# Side-chain replacements in a minibinder against 4-hydroxyphenylacetate 3-monooxygenase

The site on 4-hydroxyphenylacetate 3-monooxygenase from *Pseudovibrio exalbescens* poses a mixed chemical problem. Charged side chains and exposed loop backbone lie beside tyrosines and small nonpolar residues, so a binder has to cover nonpolar surface while compensating the polar groups it takes away from water.

Target sequence: MSHNEHISAEQFREAMSRLAASVNILTSDGPAGRVGVTVSSACSVSDQPPTVLVCLNRGTDVNETIKQNGVFSLNTLIHNHTSISDVFAGRGDLDMADRFGYGTWTTLETGSPILEQARMACDCRVSEIAEVGTHSVIFGEVVAAHFGGKEKALIYLDRNYHAL

Starting 65-residue minibinder: MTEREKKITQIVEDLIASGGKQFDLFDRELRELGLDKKDRRLAMKVLSKTDNNELFLDAEINYFN

Co-folded model of the target and the binder:
């Protein structure tokens, strides 16, 4: 009988479902192409230099594309963006170009897509990458920011969307 | 559809049919197969058809992404 050294996948999914998180669209554009994906695993890291991180599964095309482009943006959603969140998470199995038909997109400094109606967006150049198990931790220095209205945020909690 | 593709489809369909209650089995079976990027796209495509929103959000946002 083997002894488990960590909790099970189901236990970890349950634990993380109880951690309230903002819902974001992580985007990039550049030599490797334009991509976007819904993530809830982002946080601030440092003020000097201004730095954020996101965690992204190493098995996705989006992971490889961001690494090749060397830039990304993190677009925090508001409460009425559930359709944008669902589509960029994979609902409807749309190709990448069709995903960007949801929402209105512009650019700031890096060329990474910026959601005009986002609560805020951080436009980033990749500064460091750590590979941890199934995911990469991708650090970005924030070179431009977009500030939208202070609408209620879209929150992921208990495996559902919430407005806060 | 290849035998590998049929296997991946069945694993995801079994998870959906269980209402997400067989997540440890689903995870183990996919890890044993060792999914490449094409396999992941198939798994996500099959999963995207569920009308179980909690399962969709948990698996897509937190497991596959």
């Amino acid at each position: 009988m083997s002894h488990n050294e960590h909790i099970s996948a189901e236990q970890f999914r349950e634990a993380m479902s109880r951690l309230a998180a903002s819902v974001n669209i992580l985007t990039s554009d550049g030599p490797a192409g334009r991509v976007g994906v819904t993530v809830s695993s982002a946080c601030s890291v440092s003020d000097q230099p201004p730095t954020v991180l996101v965690c992204l599964n190493r098995g996705t095309d989006v992971n490889e594309t961001i690494k090749q482009n060397g830039v990304f943006s993190l677009n925090t959603l508001i409460h009425n963006h559930t359709s944008i969140s669902d589509v960029f998470a994979g609902r409807g199995d749309l190709d990448m170009a069709d995903r960007f038909g949801y929402g209105t997109w512009t650019t700031l400094e890096t060329g990474s897509p910026i959601l005009e109606q986002a609560r805020m967006a951080c436009d980033c150049r990749v500064s460091e990458i750590a590979e941890v198990g199934t995911h990469s931790v991708i650090f970005g220095e924030v070179v431009a920011a977009h500030f939208g209205g202070k609408e209620k945020a879209l929150i992921y909690l208990d495996r559902n969307y919430h407005a806060l | 559809m290849t035998e590998r593709e049929k296997k991946i489809t069945q694993i995801v369909e079994d998870l959906i049919a269980s209402g997400g209650k067989q997540f440890d089995l689903f995870d183990r079976e996919l890890r044993e197969l060792g999914l490449d990027k094409k396999d992941r796209r198939l798994a996500m495509k099959v999963l995207s058809k569920t009308d179980n929103n909690e399962l969709f959000l948990d698996a897509e946002i937190n497991y596959f992404n």

All structures and binding effects described here come from computation, not measurement. The starting binder meets the target through helices 2, 3 and 4 and nearby loop residues. Each mutant is compared with the parent sequence, meaning the best design up to that point. Residues belong to the binder unless assigned to the target.

## 1. N65I

With N65I in place, predicted binding is far weaker than for the parent sequence. The C-terminal N65 rests against target V37 and hydrogen-bonds to the backbone of target T38 and N57. The mutant cannot be placed reliably, but isoleucine has no side-chain hydrogen-bonding group, which may explain the loss. N65 is retained.

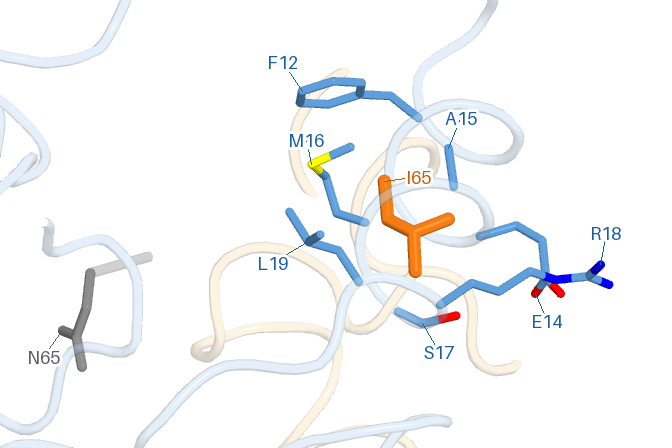
N65I laid onto the parent's pose, with the old side chain gray, the new one orange, and target F12 and E14 to L19 blue. Dashes in these pictures mark polar contacts in a single prediction; the text counts only contacts that most of the models share.

## 2. K45S, E54K and E60K

Binding of the K45S/E54K/E60K mutant is predicted to be severely impaired. In the parent, K45 on helix 3 contacts target D93, while on helix 4, E54 meets target R159 and N160 and E60 grazes target A89. No dependable binding geometry emerges. A lysine beside target R159 could be repelled, but the three effects cannot be separated, and none of the replacements is kept.

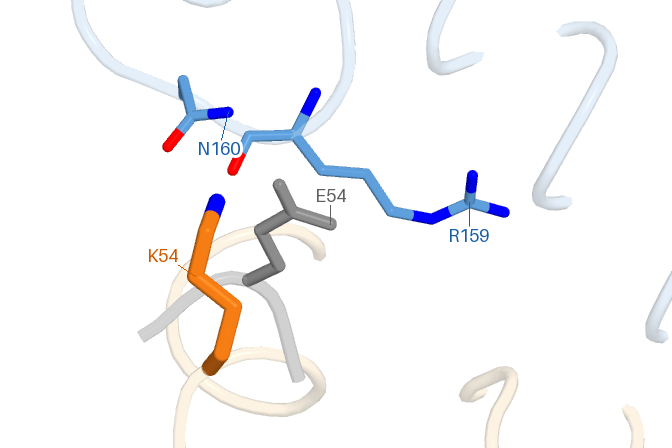
E54K laid onto the parent's pose, with target R159 and N160.

## 3. D24S and E60D

D24S with E60D makes computed binding much weaker. D24 on helix 2 hydrogen-bonds to target S8 and the backbone of target A9 and E10, as carboxylates often do at the start of a helix. Serine may be too short to do the same, although the mutant's placement is uncertain and shortening E60 could also contribute. The parent stands.

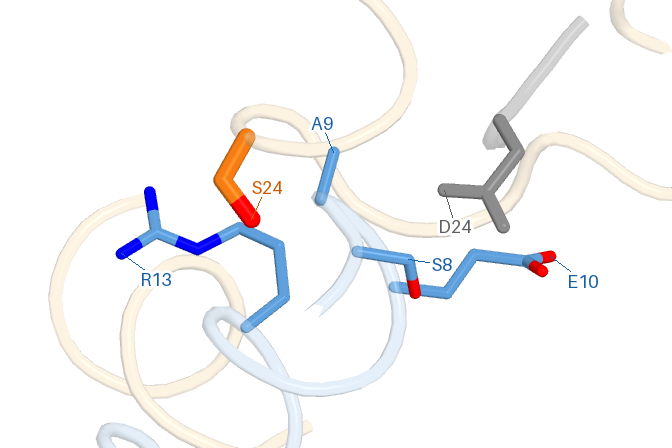
D24S laid onto the parent's pose, with target S8, A9, E10 and R13.

## 4. R40Y and N53Q

According to the prediction, the R40Y/N53Q mutant binds better than the parent sequence. On helix 3, R40 contacts target G59, whereas Y40 covers both target N57 and G59. On helix 4, the longer Q53 keeps the hydrogen bond to target R91 and adds one to target D86. Elsewhere, S48 gains a backbone hydrogen bond with target R91 and D58 loses one with target Y156. Either the broad ring or the longer amide could supply the gain, and both are carried forward.

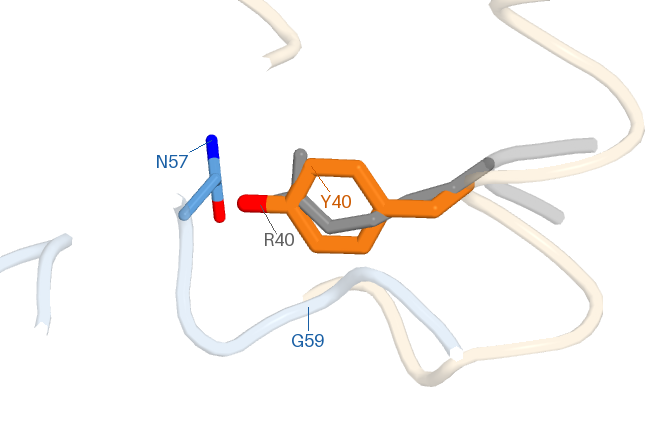
R40Y with target N57 and G59.

## 5. K49Q, E54S and E60Q

With K49Q, E54S and E60Q in place, modelled binding is about the same as for the parent sequence. Q49 gives up a marginal contact with target R91, and S54 stays against target R159 but loses the hydrogen bond to target N160. Q60 gains one to the backbone of target A89. These changes may cancel, or each may matter little. The parent is retained.

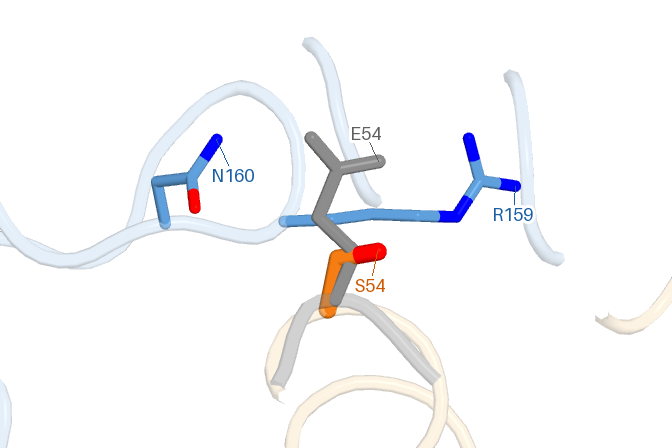
E54S with target R159 and N160.

## 6. E54W and D58W

Predicted binding of the E54W/D58W mutant is greatly impaired. D58 on helix 4 forms salt bridges with target R13 and R159, and E54 also adjoins target R159. Two bulky, neutral rings plausibly spoil this charge pairing, though there is no reliable model of the bound mutant. Neither is kept.

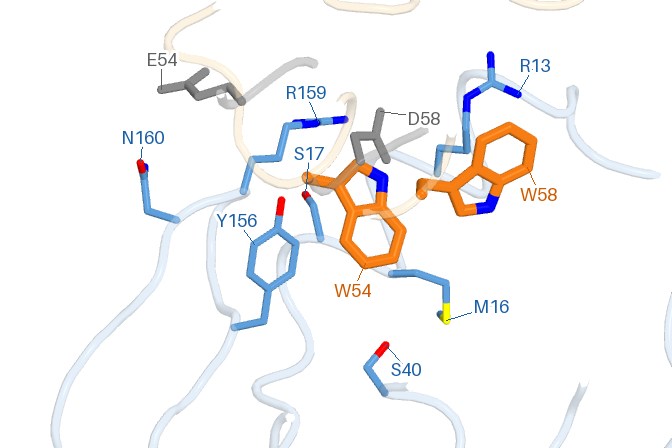
D58W and E54W among target residues including R13, Y156, R159 and N160.

## 7. Q53P, D58E and N65F

Together, Q53P, D58E and N65F make expected binding far weaker, and no trustworthy pose results. Proline cannot reproduce the hydrogen bonds of Q53 to target D86 and R91, glutamate lengthens the acid between target R13 and R159, and phenylalanine removes the amide beside target T38. Any of these could be responsible, and all are dropped.

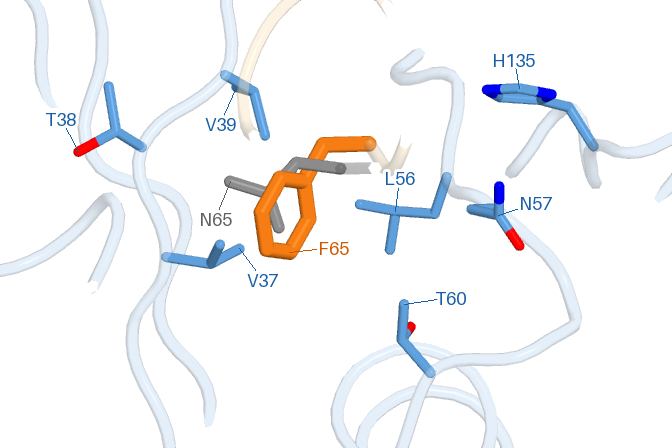
N65F among target residues including V37, T38, N57 and H135.

## 8. G34K

The G34K mutant is predicted to bind about as well as the parent sequence. Neither glycine nor lysine at this loop position holds a contact with the target, which fits the neutral result. Nearby K37 gains a salt bridge with target E64 without evident benefit, and G34 stays.

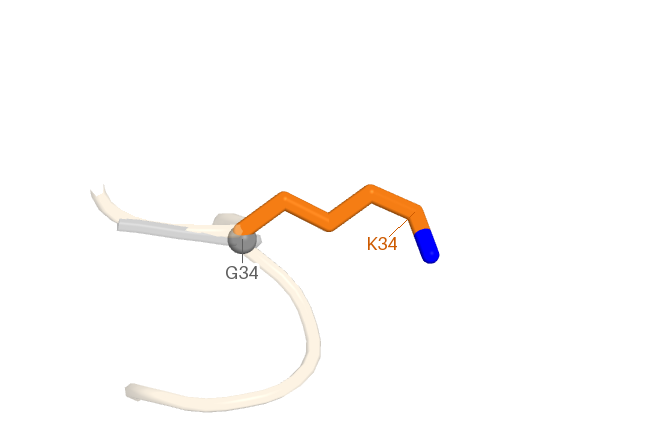
G34K, with no target residue close enough to be drawn.

## 9. D27E

With D27E in place, computed binding is weaker than for the parent sequence. D27 on helix 2 lies against target A9, whereas E27 makes no lasting contact. F23 also loses target A9 and E10, and D24 loses its hydrogen bond to target S8. Since the charge is unchanged, the extra length probably disturbs how this helix sits. D27 is retained.

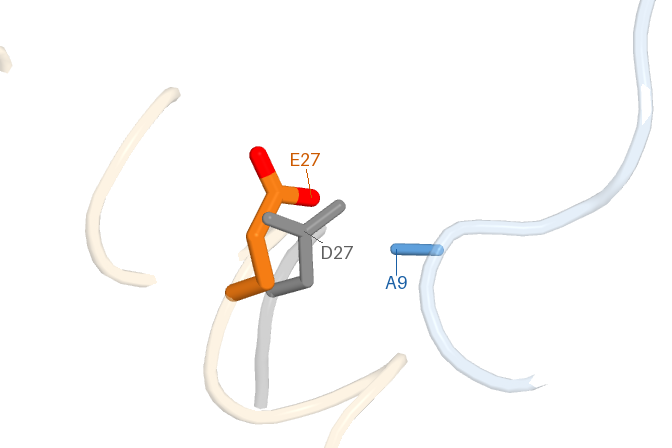
D27E with target A9.

## 10. E60M

Binding of the E60M mutant is predicted to be improved. E60 only brushes target A89, while methionine settles against it, with no other change in contacts. A flexible nonpolar chain likely suits the alanine methyl group better than a carboxylate, which is costly to dehydrate. The polar Q60 of mutant 5 also reaches this residue, though amid other replacements and with no net gain. E60M is carried forward.

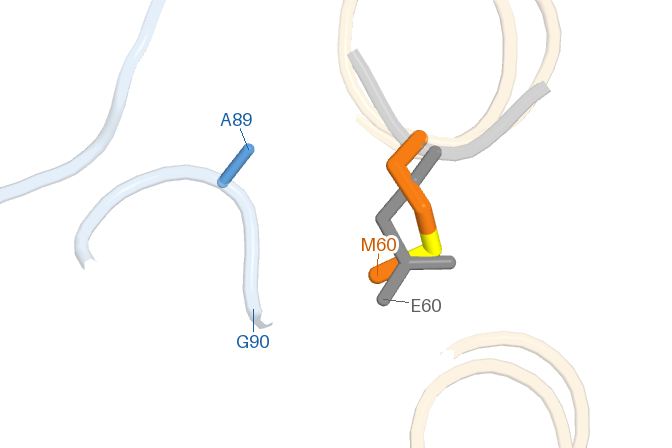
E60M with target A89 and G90.

## 11. F23K and F64S

F23K with F64S makes modelled binding much weaker. F23 on helix 2 covers target A9, E10 and R13, whereas K23 loses these contacts and brings a positive charge near target R159. D24 also loses hydrogen bonds, although D27 gains a salt bridge with target R13. At the end of helix 4, S64 still has a backbone hydrogen bond with target N57. The contacts point toward F23K, but F64S may share the cost, and neither is kept.

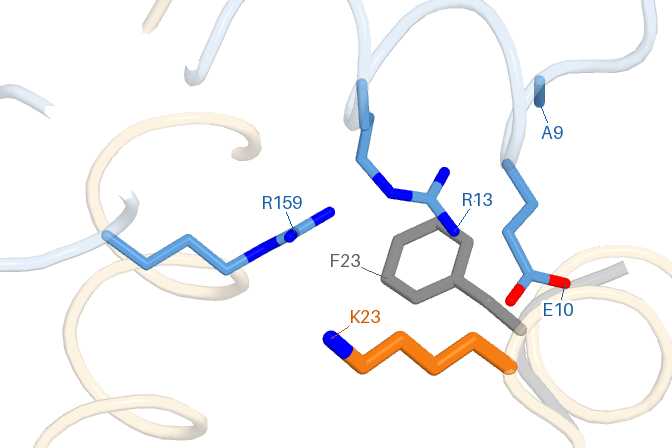
F23K with target A9, E10, R13 and R159.

## 12. D24N and R41H

According to the prediction, the D24N/R41H mutant binds worse than the parent sequence. N24 removes a like-charge pairing with target E10 and hydrogen-bonds to it, but loses the bonds to target S8 and A9. On helix 3, H41 gives up the salt bridge with target D61 and only skims target D93. Either loss could outweigh the relieved repulsion. The parent stands.

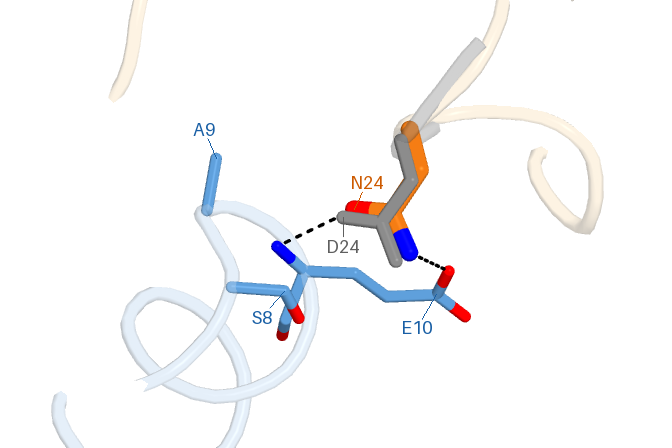
D24N with target S8, A9 and E10.

## 13. G34K

With G34K introduced into the parent that now carries M60, predicted binding is about the same. The loop residue again has no persistent contact with the target, either before or after replacement, and glycine is retained.

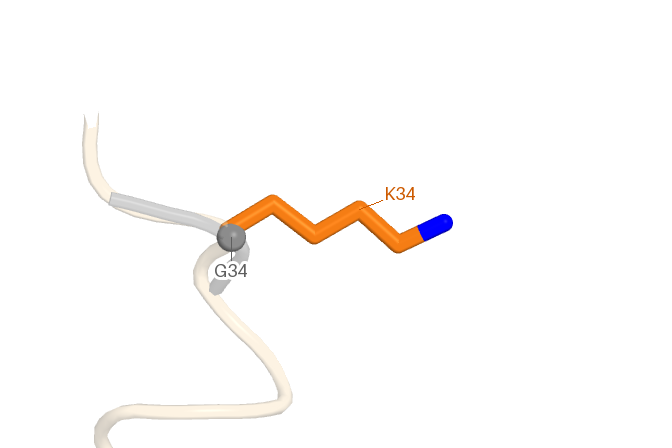
G34K, without any target residue near enough to show.

## 14. E29Q, A59V and I61F

Computed binding of the E29Q/A59V/I61F mutant is improved. On helix 4, I61 contacts target T38 and V39, whereas F61 reaches target V23, T38, A89, Y156 and Y161. N65 meanwhile shifts a hydrogen bond from the backbone of target T38 to that of target A89. Positions 29 and 59 make no steady contact in either form. The ring filling a partly aromatic hollow is the likeliest explanation, but no mutant isolates it. All three are carried forward.

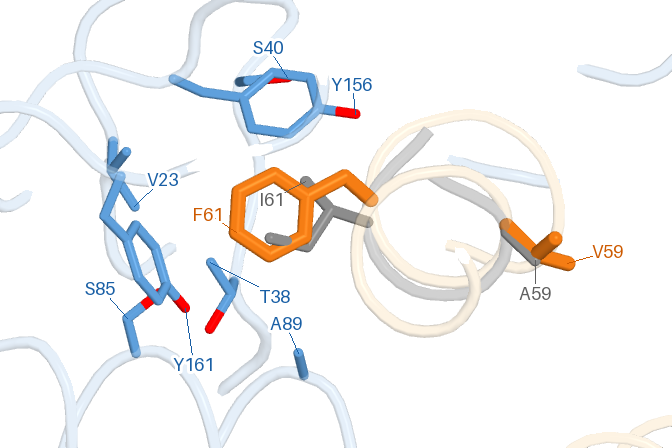
I61F and A59V, with target residues including V23, T38, A89, Y156 and Y161.

## 15. F23L

F23L makes predicted binding far weaker. Leucine keeps contact with target E10 and R13 but loses target A9. Helix 4 contacts also rearrange: N65 gains hydrogen bonds, while N62 and F64 lose theirs with target S40 and N57, respectively. Nonpolar character alone seems insufficient, and the broad, flat ring may help seat the whole binder. F23 stays.

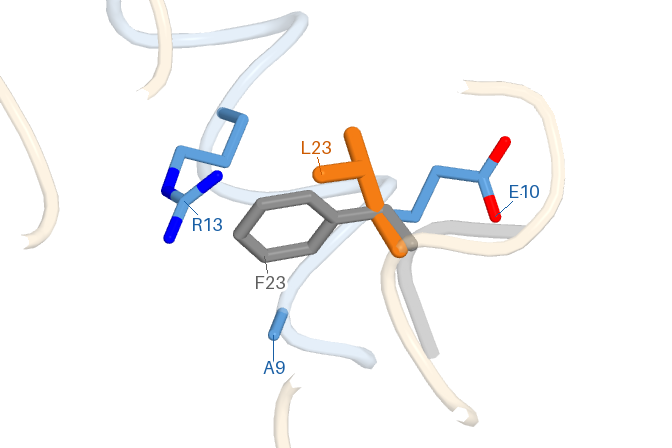
F23L with target A9, E10 and R13.

## 16. F64G

The F64G mutant is predicted to bind much worse than the parent sequence. F64 has a backbone hydrogen bond with target N57, whereas G64 only grazes target N57 and T60. The distant D24 also loses its bonds to target S8 and A9. Removing the ring may loosen the end of helix 4, particularly as glycine favors helices poorly. F64 is retained.

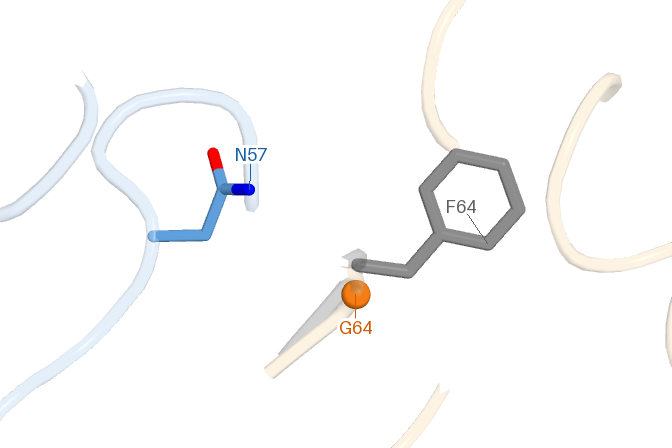
F64G with target N57.

## 17. F64Y

With F64Y in place, modelled binding is far weaker than for the parent sequence. Tyrosine adds only a hydroxyl, yet the backbone hydrogen bond with target N57 disappears. Y40 also loses target N57, and K37 loses target T60 and D61. Position 64 may require a precise fit, but the contacts do not show why the hydroxyl is so costly. The replacement is dropped.

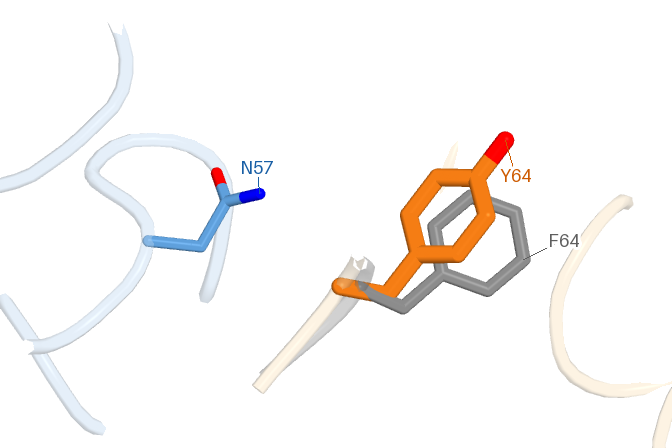
F64Y with target N57.

## 18. E54Q, L57G and N65D

Binding of the E54Q/L57G/N65D mutant is predicted to be severely impaired. L57 on helix 4 lies against target Y156, N160 and Y161, and glycine leaves only a faint contact with target Y156. Q54 loses the hydrogen bond to target N160. D65 trades its former partners for hydrogen bonds with target S40, S41 and H135. Lost leucine packing is a plausible cause, though it is not isolated, and none of the three is kept.

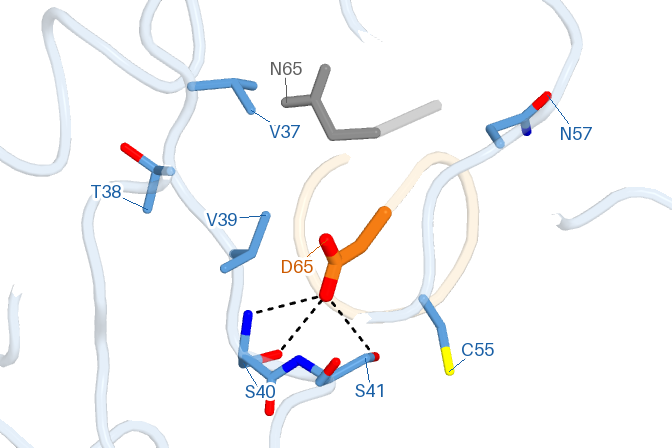
N65D among target residues including V39, S40, S41 and N57.

## Final design and preferences of the site

The best design overall is mutant 14, which carries E29Q, R40Y, N53Q, A59V, E60M and I61F. It is predicted to bind far better than the starting sequence, and its interface is modelled with confidence.

Final sequence: MTEREKKITQIVEDLIASGGKQFDLFDRQLRELGLDKKDYRLAMKVLSKTDNQELFLDVMFNYFN

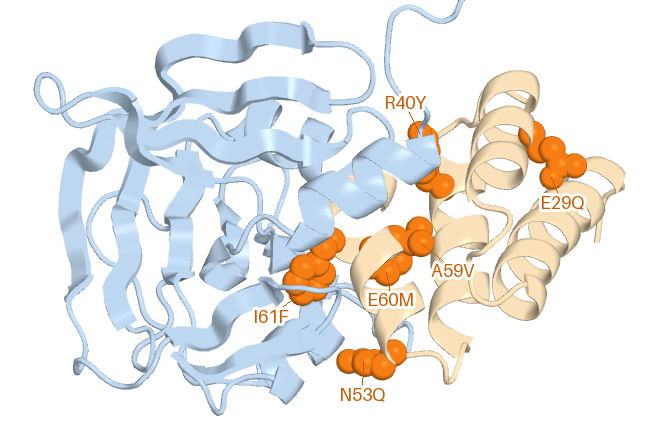
The final complex, with the target pale blue, the binder pale orange and side chains that differ from the start as orange spheres.

The predictions favor a nonpolar face on helix 4: F56 against target A89 to R91, M60 on target A89, and L57 and F61 against target Y156 and Y161. Around this face they favor matched polar groups, with D58 between target R13 and R159, Q53 reaching target D86 and R91, and the N65 amide beside target backbone. On helix 2, they favor phenylalanine at 23 and short acids at 24 and 27. Helix 3 supplies an aromatic Y40 over target N57 and G59, with basic K37 and R41 facing target E64 and D61. Support for Y40, Q53 and F61 comes only from combined replacements.

Single replacements argue against leucine at 23, glutamate at 27, glycine or tyrosine in place of F64, and isoleucine at 65, so even conservative changes can be costly. Combined replacements suggest, less firmly, leaving D24, R41, L57 and D58 intact. Position 34 tolerates lysine, but the predicted gains accompany side chains that extend contact while leaving the main charge pairs and aromatic anchors in place.